# Mutating a minibinder against DinB

The target is damage-inducible protein DinB from Candidatus Heimdallarchaeota archaeon, possibly a single domain of it: MLANFLKSAINRHFEETKLIIDQLTDDLFEKKASEETRKTADIILHMIRSYEFYSRGLSEGEWIPAPYSLDKYNNSRKIKSLYIEVVKITNKYLENITDESLLEEVKGFNRTATKGEILLELLEHGLHHRGQLSVYYRLSKKKPAEIKYII

The starting binder has 63 residues: SRPLKRLAERLYRILRRSARINRELYEEYGKKNPAIRAAFRDLDPDAFGSYIREFERLVRELD

Co-folded model of the target and the binder:
Amino acid sequence: MLANFLKSAINRHFEETKLIIDQLTDDLFEKKASEETRKTADIILHMIRSYEFYSRGLSEGEWIPAPYSLDKYNNSRKIKSLYIEVVKITNKYLENITDESLLEEVKGFNRTATKGEILLELLEHGLHHRGQLSVYYRLSKKKPAEIKYII
Amino acid sequence: SRPLKRLAERLYRILRRSARINRELYEEYGKKNPAIRAAFRDLDPDAFGSYIREFERLVRELD
């Protein structure tokens, strides 16, 4: 019940976010809002890396940063393909999560937490950075894709 | 199960706190920039709100 709810919520987030990822064009890679803000590509890669980071960490106890850098993923087509691949990787790590496994504790990067807490943090982190991405699209004069929320 | 219900209640509180913090952050930043304010309207109530309502229902139904 709880595990299926969390997995379903995360996959809904993935489908909604794909609409915004699909809008990415190469001219957005060089856009900076200010010296204190990340460029659009950096935000997207950070978000994509986090999906794999959290899912692998909670599944296997390994807190190794995903190896996706702007040097390798340096155009919109590569990033869109990466997004699809990381969603698959993330769902593979989440495949065997059950209500009982959500209660298990894992030593995280900074503290010990239950798998349920780590899974929620994956969703929270994704929602936050999707919001940043929407801001950066609007600052770049691109309207973010409309997400039709349930209410 | 009791431990599962306690976990669900904890996650619900965490999600509500995150939604509040996120809203406050974007409202403060949006005071200075209309484009950011417009993005906040799309994010705040709908991005977290639907998850919060569904989670509240789930917590009530766990026994």

The site is mostly helical. The binder's first helix runs from target Leu2 and Leu103 past Leu120 to Glu124 and His128. Its second helix lies by target Val135 and Arg138, and its third covers target Phe5, Arg12 and Leu127.

All structures and binding effects here are computed, not measured. Each design is made from the best one so far, called the parent, and mutations always refer to the binder.

## I14R

Ile14, in the binder's first helix, rests against target Leu120. Changing it to arginine gives a design predicted to bind more tightly than the parent.

Arg14 keeps that contact and adds salt bridges to target Glu121 and Glu124. Its long stem probably stands in for isoleucine while its charged tip gains enough to offset the nearby target Arg111. This becomes the parent.

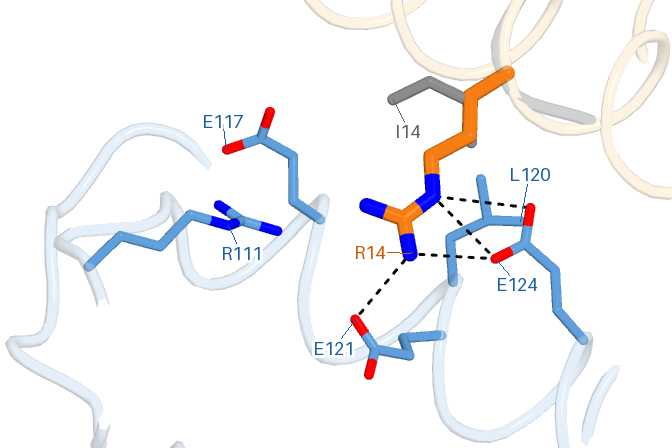
I14R, with the old side chain in gray, the new one in orange, and target residues including Leu120, Glu121 and Glu124 in blue. Each close-up shows one of several predicted models, with close polar atoms joined by dashes; the discussion ignores those that don't recur across predictions.

## Y51G

In the third helix, binder Tyr51 touches target Ala9, Arg12, Leu123 and Leu127, and hydrogen bonds to Glu16 and the His13 backbone. The prediction classes Y51G as affinity-reducing.

Glycine only grazes target Phe5 and Ile151. Losing both the ring's packing and the hydrogen bonds is the likely cost, and glycine may also loosen the helix.

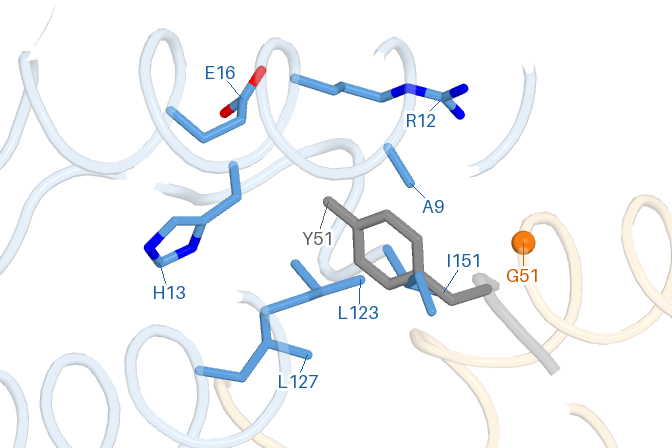
Y51G among target Ala9, Arg12, His13, Glu16, Leu123 and Leu127.

## D42R

Binder Asp42, in the second helix, forms a salt bridge with target Arg138. Introducing D42R increases the predicted affinity.

Arg42 still touches Arg138, now pairing like charges, so the local chemistry does not explain the gain. Shifts elsewhere may contribute, such as binder Tyr26 settling against target His128. The mutation is carried forward.

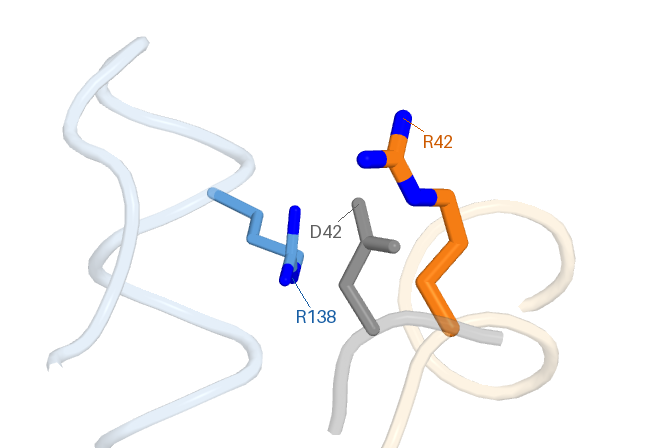
D42R beside target Arg138, with the old binder laid onto the new pose.

## F55Q

Binder Phe55, in the third helix, sits against target Leu2, Phe5 and Leu6. With F55Q, the computed affinity falls.

Of those partners, glutamine retains only Phe5. A polar amide is probably a poor cover for this hydrophobic patch.

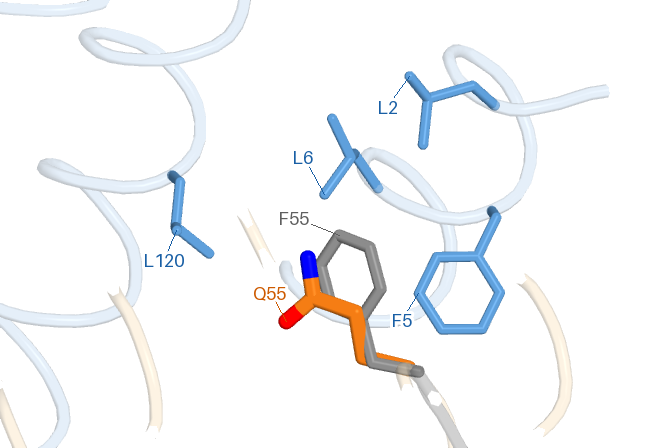
F55Q with target Leu2, Phe5, Leu6 and Leu120.

## Y51F

This mutation removes just the hydroxyl of binder Tyr51, the residue that hydrogen bonds to target Glu16 and the His13 backbone. Judged against the parent, Y51F is predicted to diminish binding.

The ring touches target Phe5, Ala9 and Leu123, but the hydrogen bonds are gone. Together with the glycine result, this suggests that the position needs the polar tip of tyrosine, and that a ring alone is not enough.

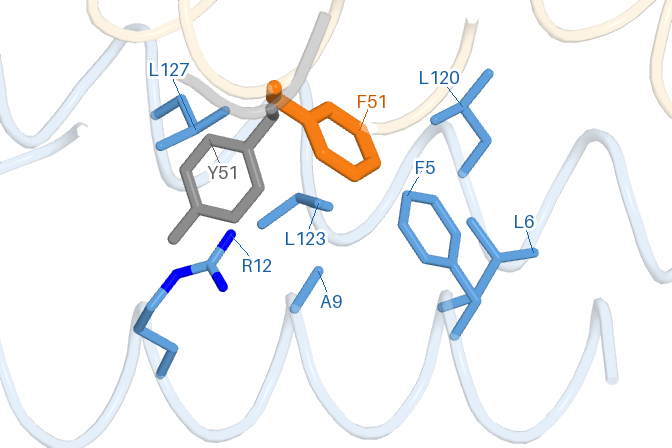
Y51F near target Phe5, Ala9, Arg12, Leu123 and Leu127.

## N22F + L43D

Binder Asn22, in the first helix, hydrogen bonds to target His128, while binder Leu43, in the second, touches target Gly131. The pair is flagged in the prediction as probably tighter than the parent.

Phe22 lies against target His128 and Gly131, and Asp43 has no steady partner. A flat ring may suit the surface that glycine leaves open, though neither mutation can be credited alone. Both join the parent.

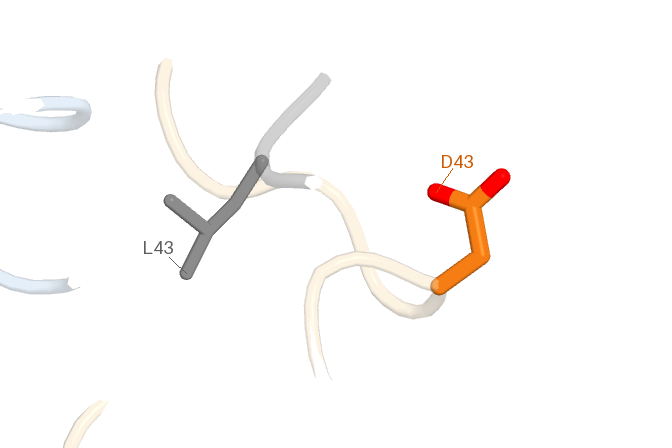
L43D, with the old binder laid onto the new pose and no target residue close enough to draw.

## S50G

Binder Ser50, in the third helix, hydrogen bonds to target Arg12 and touches Tyr149. S50G is classed as roughly neutral for predicted affinity.

Glycine keeps neither contact, which suggests they contribute little. The parent retains serine.

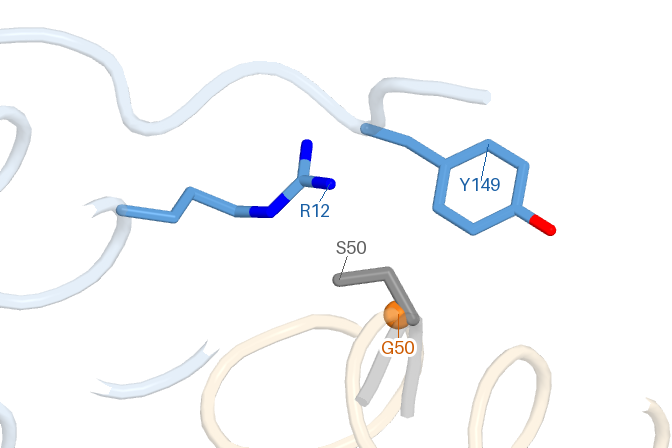
S50G beside target Arg12 and Tyr149.

## D44A + A47V

Binder Asp44, in a loop, has no lasting target contact, and Ala47, in the third helix, only brushes target Leu127, Arg130 and Tyr149. Introducing D44A + A47V raises the modelled affinity.

Both new side chains reach target Gly131, and binder Asp43 now touches target Pro144. Small nonpolar groups plausibly fit closely over the glycine, although their separate shares are unknown. This design becomes the parent.

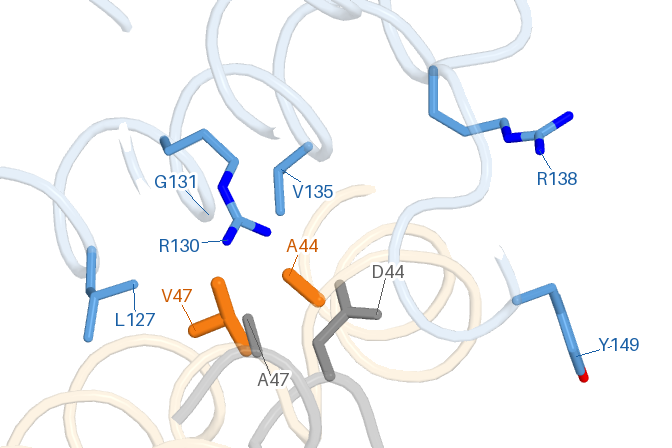
D44A + A47V with target residues including Leu127, Arg130, Gly131 and Tyr149.

## L11K

Binder Leu11, in the first helix, nestles against target Gly116, Glu117 and Leu120. With L11K, the predicted affinity falls sharply.

Lysine has the same neighbors but forms no salt bridge with Glu117, so the likely problem is a charge buried without a partner. Binder Leu4 and Phe55 also lose touch with target Leu2.

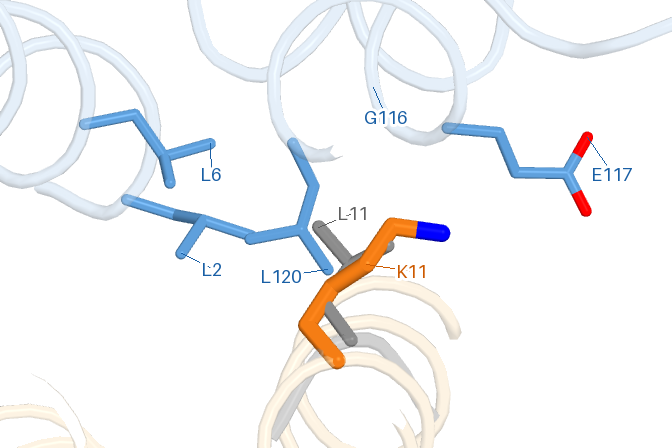
L11K among target Leu2, Leu6, Gly116, Glu117 and Leu120.

## D46T

Binder Asp46 is a loop residue with no steady hold on the target. Compared with the parent, D46T confers weaker predicted binding.

Threonine gains a contact with target Tyr149, but binder Ala39, Asp43 and Ala44 lose theirs with target Leu139, Pro144 and Gly131, respectively. The new contact may come at the expense of the surrounding fit.

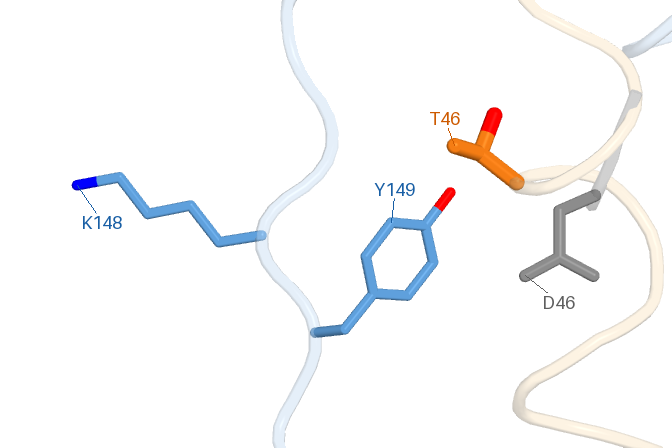
D46T beside target Lys148 and Tyr149.

## F22Q + A39W

Binder Phe22 covers target His128 and Gly131, while binder Ala39, in the second helix, tucks against target Val135, Arg138 and Leu139. The prediction flags F22Q + A39W as far looser than the parent.

Gln22 hydrogen bonds to the target backbone at Leu127 and His128. Trp39 meets target Ser134, Arg138 and Pro144, giving up Val135 and Leu139. Lost ring packing, excess bulk or both could be responsible.

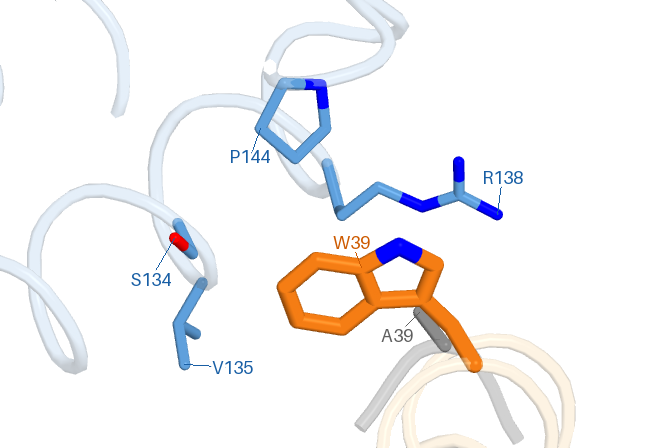
A39W with target Ser134, Val135, Arg138 and Pro144, the old binder laid onto the new pose.

## F22K

Here binder Phe22, the ring over target His128 and Gly131, changes alone. F22K is computed to be affinity-reducing.

Lysine touches His128 but misses Gly131. That supports the idea that a broad nonpolar face suits this spot better than a flexible, charged chain.

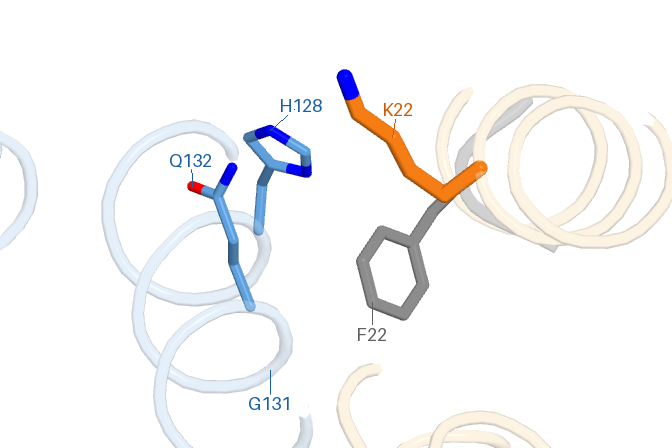
F22K beside target His128, Gly131 and Gln132.

## V47A + Y51F

Binder Val47 touches target Gly131, and binder Tyr51 spans target Ala9 to Leu127 while hydrogen bonding to His13 and Glu16. Introducing V47A + Y51F greatly decreases the expected affinity.

Ala47 makes only glancing contacts, and Phe51 meets target Ala9, Arg12 and Leu127 without the hydrogen bonds. The drop exceeds that of Y51F alone, hinting that valine matters, although the two designs have different parents.

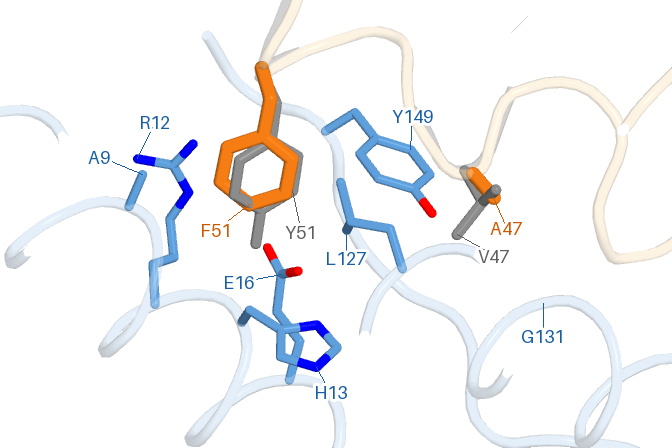
V47A + Y51F with target residues including His13, Glu16, Leu127 and Gly131.

## A39Q

Binder Ala39 sits among target Val135, Arg138 and Leu139. With glutamine there, the modelled affinity drops.

Gln39 keeps only Arg138, and binder Arg42 and Asp43 lose contacts too. The space is probably too tight for the longer side chain.

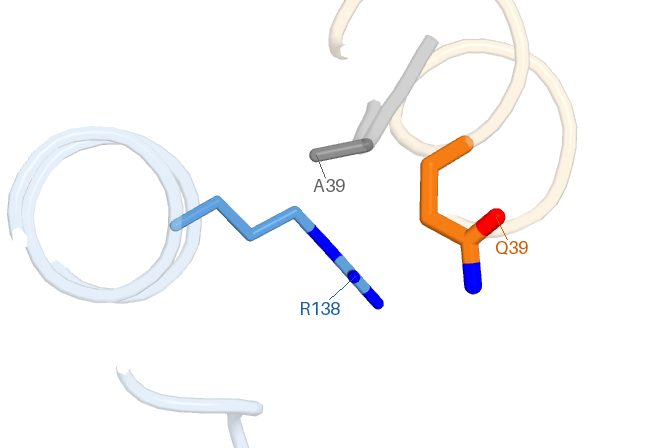
A39Q beside target Arg138, with the old binder laid onto the new pose.

## L25T

Binder Leu25, in the first helix, just skims target His128. Judged against the parent, L25T makes essentially no difference to predicted binding.

Threonine has no steady target contact, so there seems to be little at stake at this edge. The parent is unchanged.

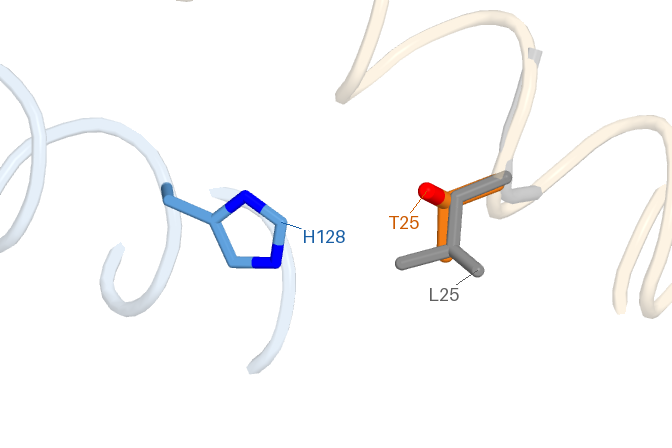
L25T near target His128.

## A39L

This time a larger nonpolar residue replaces binder Ala39 next to target Val135, Arg138 and Leu139. A39L comes out of the prediction as probably looser than the parent.

Like glutamine, leucine holds on to Arg138 alone. Since polar and nonpolar replacements both lose ground, size is the likelier cause.

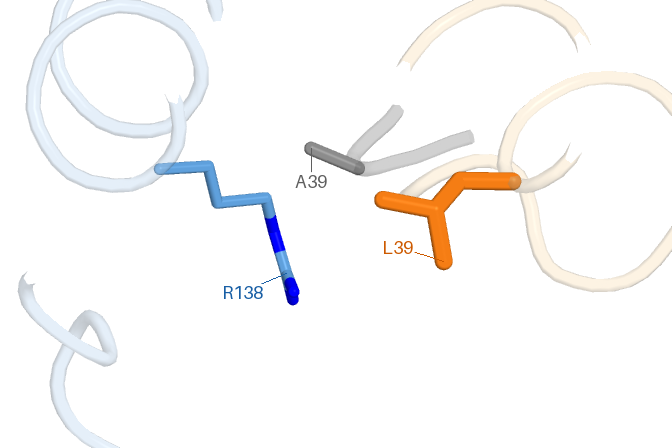
A39L beside target Arg138, with the old binder laid onto the new pose.

## R14N + F55W

Binder Arg14 touches target Leu120 and forms salt bridges with Glu121 and Glu124, while binder Phe55 covers target Leu2, Phe5 and Leu6. The pair is predicted to be about affinity-neutral.

Asn14 loses the salt bridges, and Trp55 meets target Phe5, Leu6 and Leu120. The larger ring may compensate for the lost charge pairing, but neither mutation is tested alone. Neither is kept.

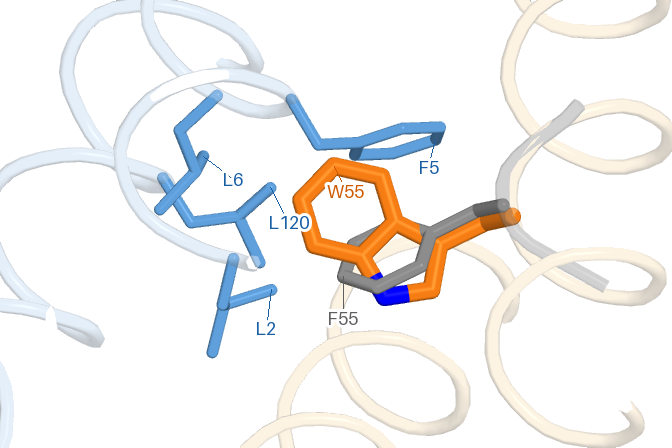
F55W with target Leu2, Phe5, Leu6 and Leu120.

## The final design

The best design carries I14R + N22F + D42R + L43D + D44A + A47V: SRPLKRLAERLYRRLRRSARIFRELYEEYGKKNPAIRAAFRRDAPDVFGSYIREFERLVRELD

It is predicted to bind far better than the starting binder, and its interface is modelled with confidence.

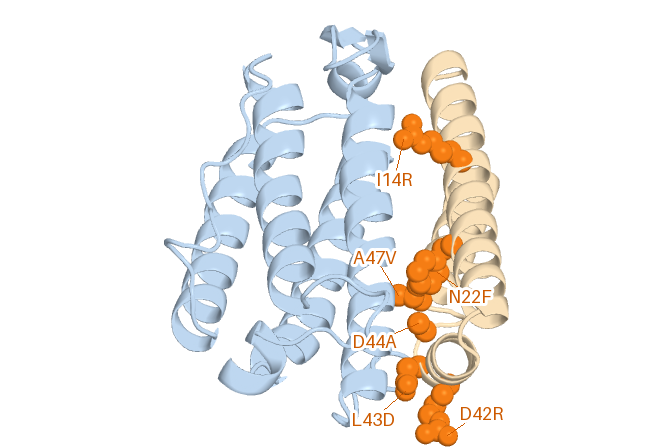
The final complex, with the target in pale blue, the binder in pale orange, and side chains that differ from the start as orange spheres.

## What this target wants from a binder

The predictions favor hydrophobic cover from binder Leu11 against target Leu120, and from an aromatic residue at binder position 55 over target Phe5 and Leu6. At binder position 51 they favor tyrosine, which combines packing with hydrogen bonds to target His13 and Glu16. At position 14, arginine suits the target's acidic Glu121 and Glu124.

Around target Gly131, the favored binder surface is nonpolar: Phe22, plus Ala44 and Val47 as a pair. Binder position 39 does best as a small alanine. Arg42 is preferred to aspartate for unclear reasons, while binder positions 25 and 50 tolerate the changes tried.

The predictions argue against lysine at binder position 11 or 22, glutamine at 55, bulk at 39, threonine in place of Asp46, and losing the Tyr51 hydroxyl.